# Mutating a minibinder against a bacterial Pleckstrin homology domain-containing protein

The target is a bacterial Pleckstrin homology domain-containing protein from Actinomycetes.

Target sequence: MALAETTPAALVIRLEGLRRTFGRRRPLTIPWANVQQVYADERVARAYPGARWGVATHFPGVITLGSFRRAGRRTFWDVRDPARAIVVELSGEKYDRLVLEVADPARTLAAIEGARR

Starting binder sequence: EEELKQAVREFFDLAESAENQLPYIDEVKKEFEALFEKIKELVKDNPQYAENFESVIDFYEAQLKLFEEYKKEYEAANQ

Here is the predicted structure of the unmutated complex.
């Protein structure tokens, strides 16, 4: 599960749990200019994530975790429950998309939209 | 197929909790290896998940290396 925090300058993503195995020991700090869109879409979170990139796992109905690539796009996933996933579309970053399970998608999205404005 | 999915859930839950159980890391590792073997046997009866199991193997190998790092860190902190 991930924690999405906002600052005046950036969106900060902290990963809980298996972060050492998947190389995410430090938070991702993303300038607001590089955040294109944030939304909840369970269908995206259930979808095939693409080819594994390094240590990554996809087991349908159980877990999608790690880095993947598909059609030249690089994505990071941290999802066990797709119903609680948010999607973060990015530009100018290592990843083009983050698909992240959060404790409360509606609250997280509202906080992000409030800070982006 | 639900038994397989549950074993996979437990496998990842145990891996996630391992850094909170450093004094018992050898016991945690044994349990982790037992869960992996259980998953391997269950996949034989659920061959549609064979490709997904490859990703579990990759994680398993990475996690075993991390257990050795945890063990070294704990021993160093208690020297």
């Amino acid at each position: 599960m991930a924690l999405a925090e906002t600052t005046p300058a950036a969106l900060v993503i902290r990963l809980e749990g298996l972060r050492r195995t998947f190389g995410r020991r430090r938070p991702l700090t993303i300038p607001w200019a590089n955040v294109q869109q944030v939304y909840a879409d369970e269908r995206v979170a259930r979808a095939y994530p693409g080819a594994r990139w390094g240590v990554a796992t996809h087991f349908p109905g159980v877990i999608t975790l790690g880095s993947f690539r598909r059609a030249g796009r690089r994505t990071f996933w941290d999802v066990r429950d797709p119903a609680r996933a948010i999607v973060v579309e990015l530009s100018g970053e290592k990843y083009d998309r983050l698909v992240l399970e959060v404790a409360d998608p509606a609250r997280t999205l509202a906080a992000i939209e409030g800070a982006r404005r | 197929e639900e038994e397989l999915k549950q074993a996979v859930r437990e496998f990842f839950d145990l891996a996630e909790s391992a850094e909170n159980q450093l004094p018992y890391i050898d016991e945690v590792k044994k349990e982790f290896e037992a869960l992996f073997e259980k998953i391997k046997e269950l996949v034989k009866d659920n061959p549609q998940y064979a490709e997904n199991f490859e990703s579990v193997i990759d994680f398993y190998e990475a996690q075993l290396k991390l257990f050795e790092e945890y063990k070294k860190e704990y021993e160093a902190a208690n020297q």

All structures and binding outcomes here are computational estimates, and none has been measured.

## Helix 3 and its neighbours

The first candidate carries I57Y, at a position in binder helix 3 that makes no lasting contact with the target. It ranks level with the reference, the best design so far, which at this point is the starting sequence. Tyrosine finds no partner either, so its ring and hydroxyl probably have nothing to add. I57 stays.

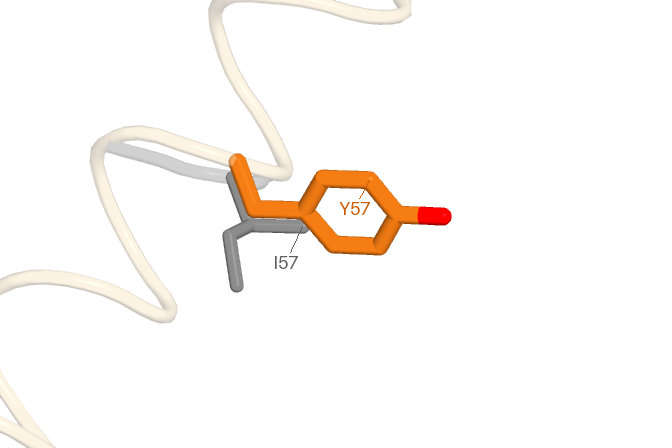
Binder mutation I57Y, with the old side chain gray and the new one orange; target residues, blue in close-ups, are too distant to appear here. In every panel, a dashed line is a polar contact in that particular model; the text counts only contacts that most of the models share.

The next candidate pairs F53Q with S55Q in helix 3. Binder F53 grazes target F59, while binder S55 rests against target R52 and T57 and forms a backbone hydrogen bond to T57. The modelled interface is about as good as before, and neither mutation is kept. Q53 loses touch with the target. Q55 keeps the same neighbours but bonds to the backbone of target H58 instead, which may be an even exchange.

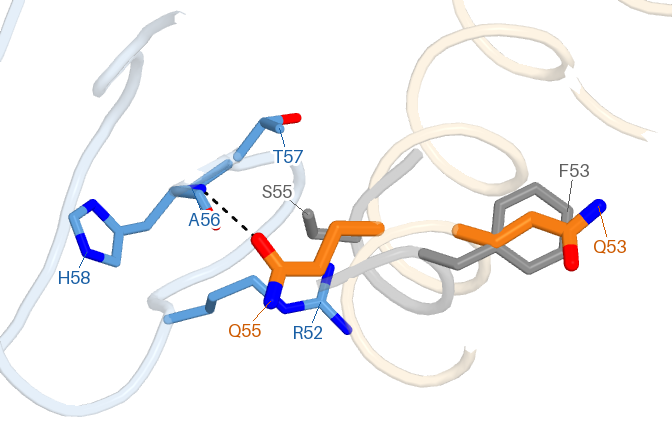
Binder mutations S55Q and F53Q with target R52, A56, T57 and H58.

Binder E19, in helix 1, forms a salt bridge with target R19, and binder Y70, in helix 3, lies against target R20. Introducing E19D and Y70E together leaves predicted affinity essentially unchanged, so the reference stands. The shorter D19 still reaches its arginine, and E70 adds a salt bridge to target R20. Such pairs often yield little when exposed, because water already solvates both charges well.

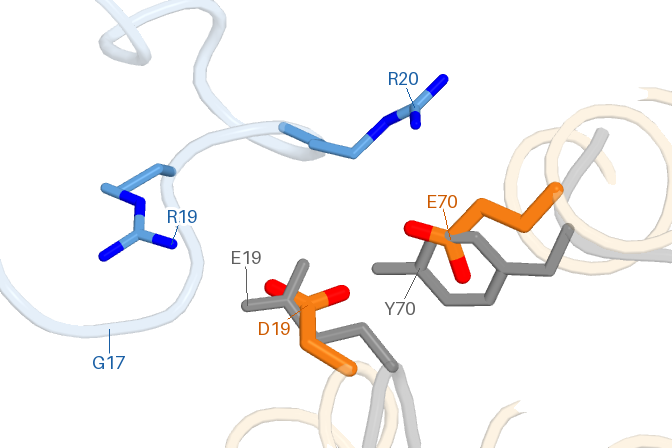
Binder mutations E19D and Y70E beside target G17, R19 and R20.

F59L alters the binder's own F59, a helix 3 residue that nestles against target L18, T21 and F22. The ranking holds steady, and phenylalanine is retained. Leucine still meets target T21 and F22 but misses L18, while binder L66 gains contact with target T21. A smaller hydrophobic side chain appears sufficient for this patch.

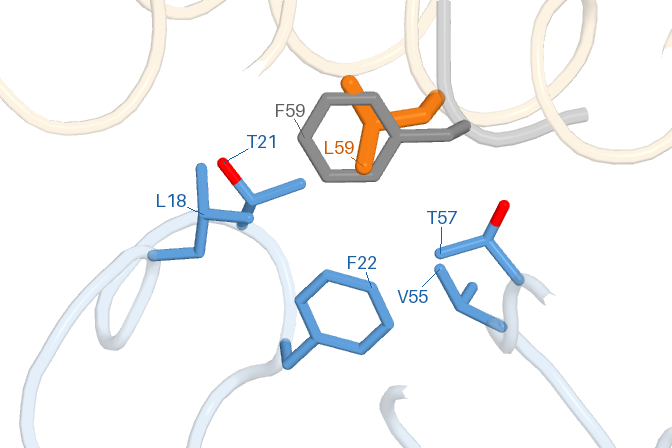
Binder mutation F59L among target L18, T21, F22, V55 and T57.

Another candidate combines N46Y, at a binder loop position with no regular target partner, and Q63M, at a helix 3 glutamine that hydrogen-bonds to target T21. The modelled interface improves, and this candidate becomes the reference. Y46 remains out of contact, and M63 gives up the hydrogen bond for a faint touch on target F22. Methionine may suit these nonpolar surroundings better than an amide, but the contacts do not explain the gain, and neither mutation can be credited alone.

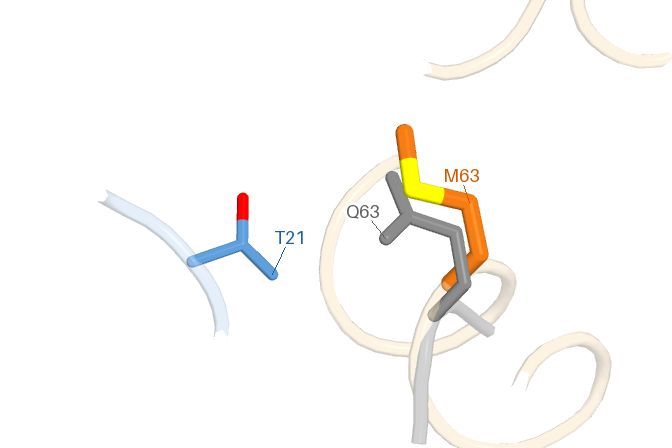
Binder mutation Q63M next to target T21.

## Around the target's T57 to I63 segment

L4M and Y49G change two neighbours of target F59. Binder L4 meets that ring from helix 1, and binder Y49 reaches from a loop to cover both it and target P60. This candidate ranks lower and is set aside. M4 preserves its contact, but G49 only skims target F59, and binder N52 loses its hydrogen bond to the target H58 backbone. Glycine removes an aromatic surface and makes a loop more flexible, either of which could account for the decline.

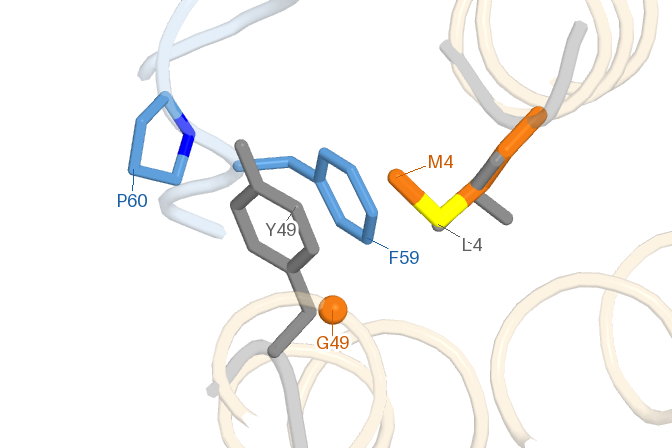
Binder mutations Y49G and L4M with target F59 and P60.

F12L is tried with S55E. In the reference, binder F12 extends from helix 1 onto target T57 and I63 and makes a backbone hydrogen bond to target R80; binder S55 sits against target R52 and T57. The pair is expected to reduce affinity sharply and is discarded. L12 retains only target I63, while E55 touches target R52 without a salt bridge and bonds to the H58 backbone. Both positions thus let go of target T57. The tolerated Q55 stayed against that threonine, so uncovering it is a plausible cause, although each mutation's share is unknown.

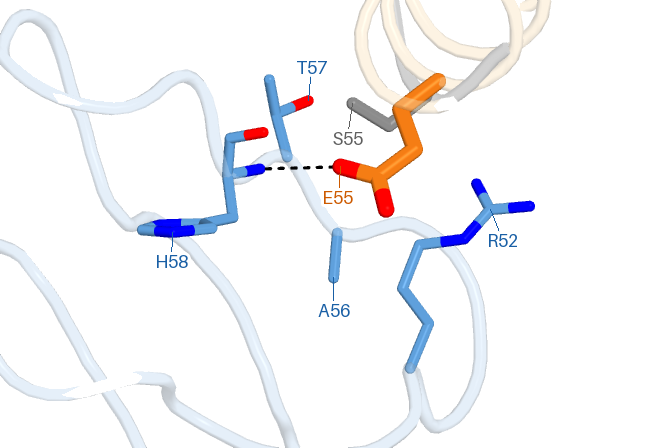
Binder mutation S55E facing target R52, A56, T57 and H58.

Two helix 3 mutations follow, N52L and L66Q. Binder N52 hydrogen-bonds to the backbone of target H58 and leans on target F59 and P60, while binder L66 contacts target T21. The modelled interface deteriorates, so the reference is unchanged. L52 keeps only target F59, binder Y49 also slips off target P60, and Q66 lies against target R20. Leucine cannot satisfy a polar backbone group, and glutamine offers less nonpolar surface than the leucine it replaces. The cost may come from either site or from their combination.

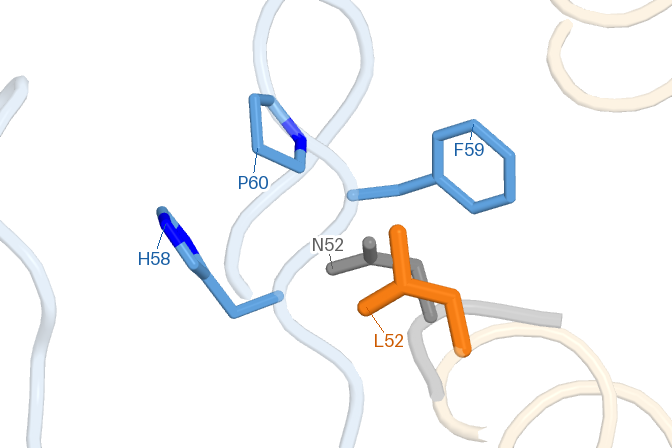
Binder mutation N52L alongside target H58, F59 and P60.

K5A shortens a lysine in binder helix 1 that lies along target V62. No appreciable change in affinity is predicted, and the mutation is not adopted. Alanine scarcely reaches the valine, and binder V56 loses contact with target F59, which suggests that neither contact contributes much in this reference.

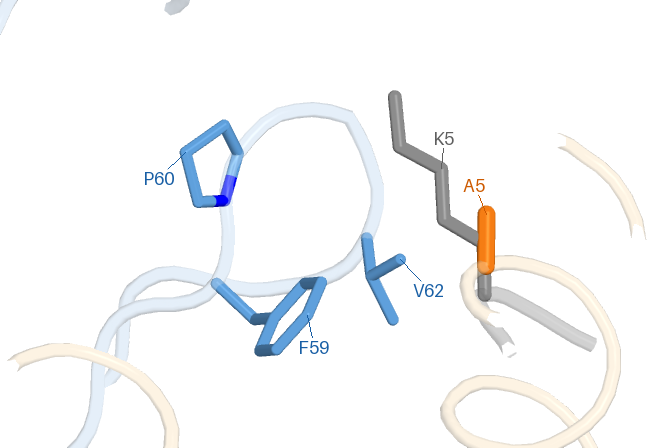
Binder mutation K5A near target F59, P60 and V62.

K5W replaces the same lysine beside target V62, and is joined by N52V, which removes the amide bonded to target H58. The candidate ranks alongside the reference and does not replace it. W5 settles on target F59, and V52 touches target F59 and P60. Binder Y49 loses both of those partners, and binder R9 loses its hydrogen bond to the target G61 backbone. The H58 bond from position 52 is therefore dispensable here, perhaps because valine, unlike leucine, stays against P60 while tryptophan makes up for lost aromatic contact.

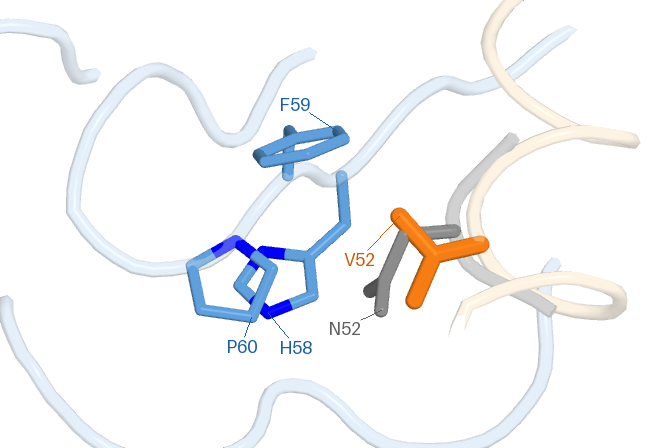
Binder mutation N52V with target H58, F59 and P60.

L4M now appears alone, at the binder leucine adjoining target F59. The modelled interface neither improves nor deteriorates, and L4 stays. Methionine makes the same contact, as a hydrophobic residue of similar size might be expected to. This points to Y49G as the likely source of the earlier loss with L4M and Y49G.

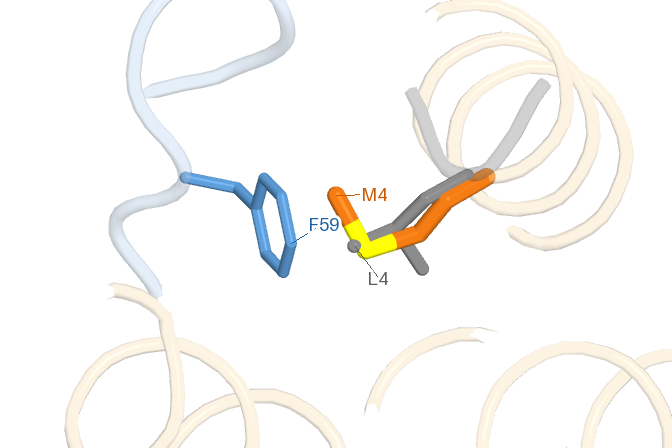
Binder mutation L4M against target F59.

## Helix 1 and the body of the binder

A18V in helix 1 and L35K in helix 2 change binder residues that have no persistent contact with the target. Together they are expected to enhance affinity, and both pass into a new reference. Neither V18 nor K35 engages the target, so direct contacts offer no explanation. An effect on how the binder's helices sit together is possible, but the two mutations are not tested separately.

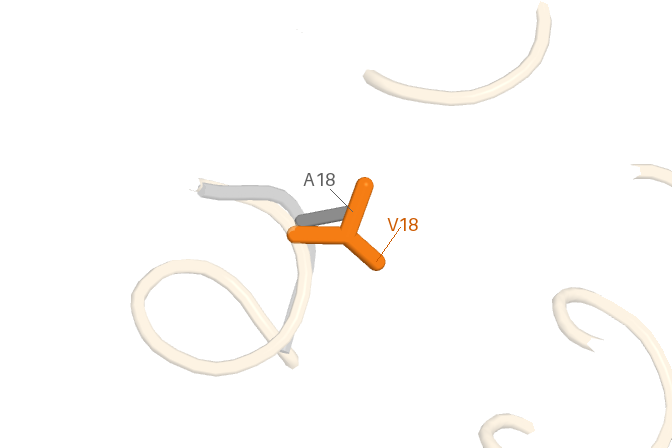
Binder mutation A18V, with no target residue near enough to be drawn.

Binder E16 touches target L18 and forms a salt bridge with target R80. With E16W, the candidate ranks much as the reference does, and glutamate is kept. Tryptophan spreads across target L18, I63 and L65, and binder M63 also reaches target L18. The added hydrophobic contact seems only to repay the lost salt bridge.

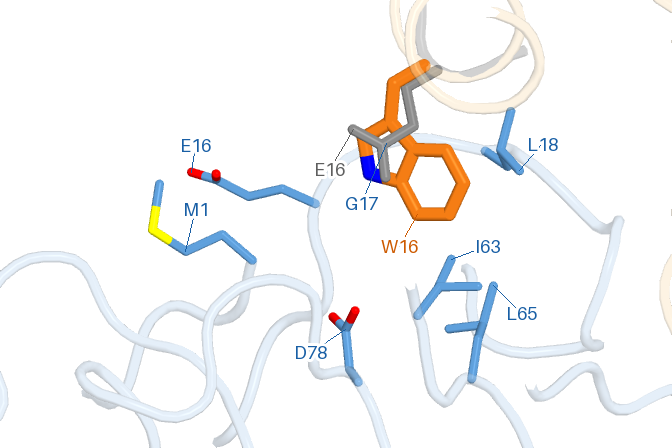
Binder mutation E16W amid target residues including G17, L18, I63 and L65.

R9M is combined with F53Y. Binder R9 lies against target V62, hydrogen-bonds to the target G61 backbone and makes a backbone hydrogen bond to target R80; binder F53 just brushes target F59. The result ranks lower and is dropped. Y53 is as peripheral as the phenylalanine was, whereas M9 loses the hydrogen bonds and only grazes target V62 and R80. This broad loosening at position 9 is a plausible cause, though the new hydroxyl at 53 could also disturb the binder's own packing.

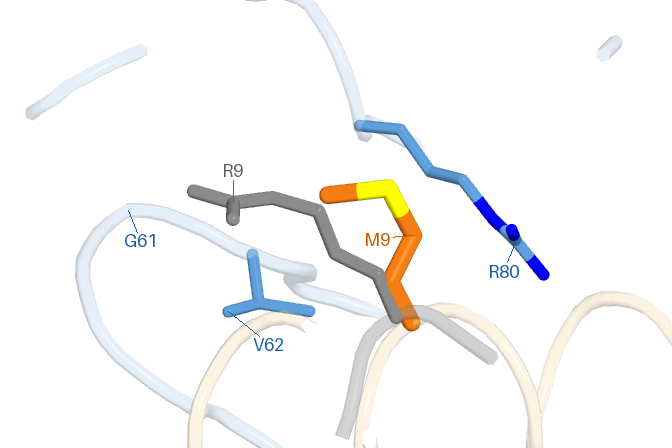
Binder mutation R9M opposite target G61, V62 and R80.

K5A returns, again trimming the lysine that rests on target V62, now in a reference containing V18 and K35. This time the modelled interface improves, and the candidate becomes the reference. A5 makes only glancing contact with the valine, and binder R9 loses its bond to target G61, so that bond alone is unlikely to explain the preceding result. Far away, binder E69 gains a salt bridge with target R25. A small shift in how the binder sits could be responsible, and the earlier neutral result suggests that any benefit depends on the surrounding sequence.

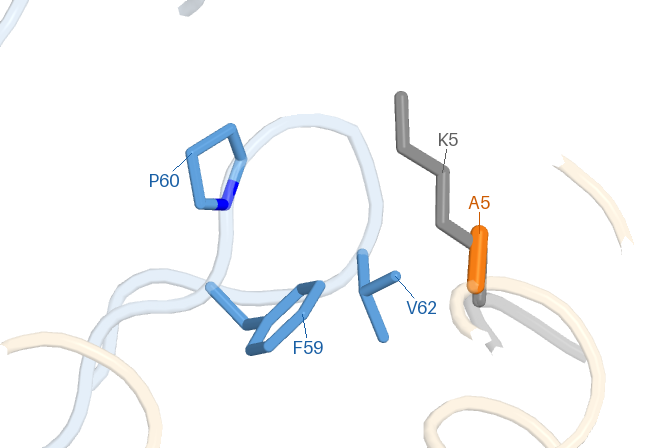
Binder mutation K5A shown with target F59, P60 and V62.

E1D changes the binder's first residue, which has no settled target partner, while A5K puts lysine back where alanine skims target V62. Predicted affinity stays about the same, and the reference keeps E1 and A5. D1 remains free, K5 regains the valine, and binder R9 recovers its bond to target G61, while binder F59 loses contact with target T57. These changes may cancel. Since lysine returns at no clear cost alongside D1, the preference for alanine deserves caution.

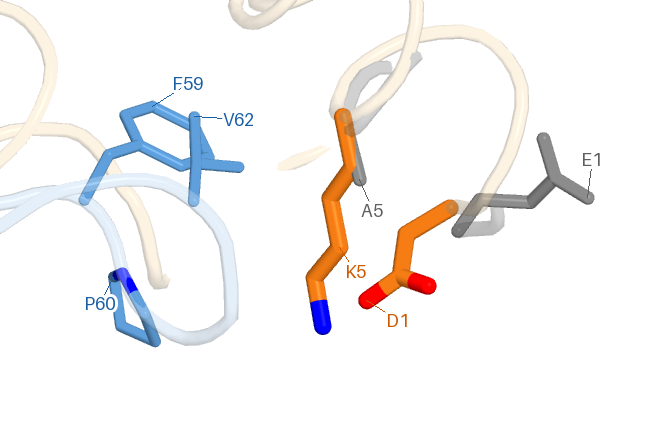
Binder mutations A5K and E1D with target F59, P60 and V62.

## The whole interface

The best design overall carries K5A, A18V, L35K, N46Y and Q63M. It ranks far higher than the starting binder, and its interface is predicted with confidence.

Final binder sequence: EEELAQAVREFFDLAESVENQLPYIDEVKKEFEAKFEKIKELVKDYPQYAENFESVIDFYEAMLKLFEEYKKEYEAANQ

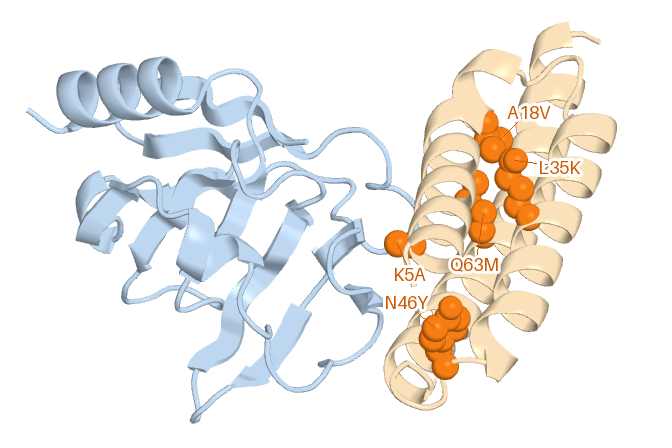
The final complex, with the target pale blue, the binder pale orange and the side chains that differ from the start as orange spheres.

The retained mutations all lie at the margin of the interface or away from it, so the predictions favor preserving the central contacts while varying their surroundings. Those contacts are largely hydrophobic. Binder L4, V8 and Y49 gather around target F59, binder F12 covers target T57 and I63, and binder F59, A62 and L66 line the target's L18 to F22 loop. Methionine is tolerated at binder position 4 and leucine at 59, with no gain. Compact polar residues, binder N52 and S55, supply hydrogen bonds along target T57 and H58, although valine at 52 and glutamine at 55 are each tolerated in a paired mutation.

Around this centre, the favored design meets the target's arginines with acids: binder D13 and E16 pair with target R80, binder D58 with target R52, binder E69 with target R20 and R25, and binder E73 with target R20. An extra salt bridge or a larger hydrophobic side chain does not necessarily raise predicted affinity.

The predictions argue against glycine at binder position 49, against N52L with L66Q, and against R9M with F53Y. Most strongly, they disfavor F12L with S55E, the combination that withdraws both side chains from target T57.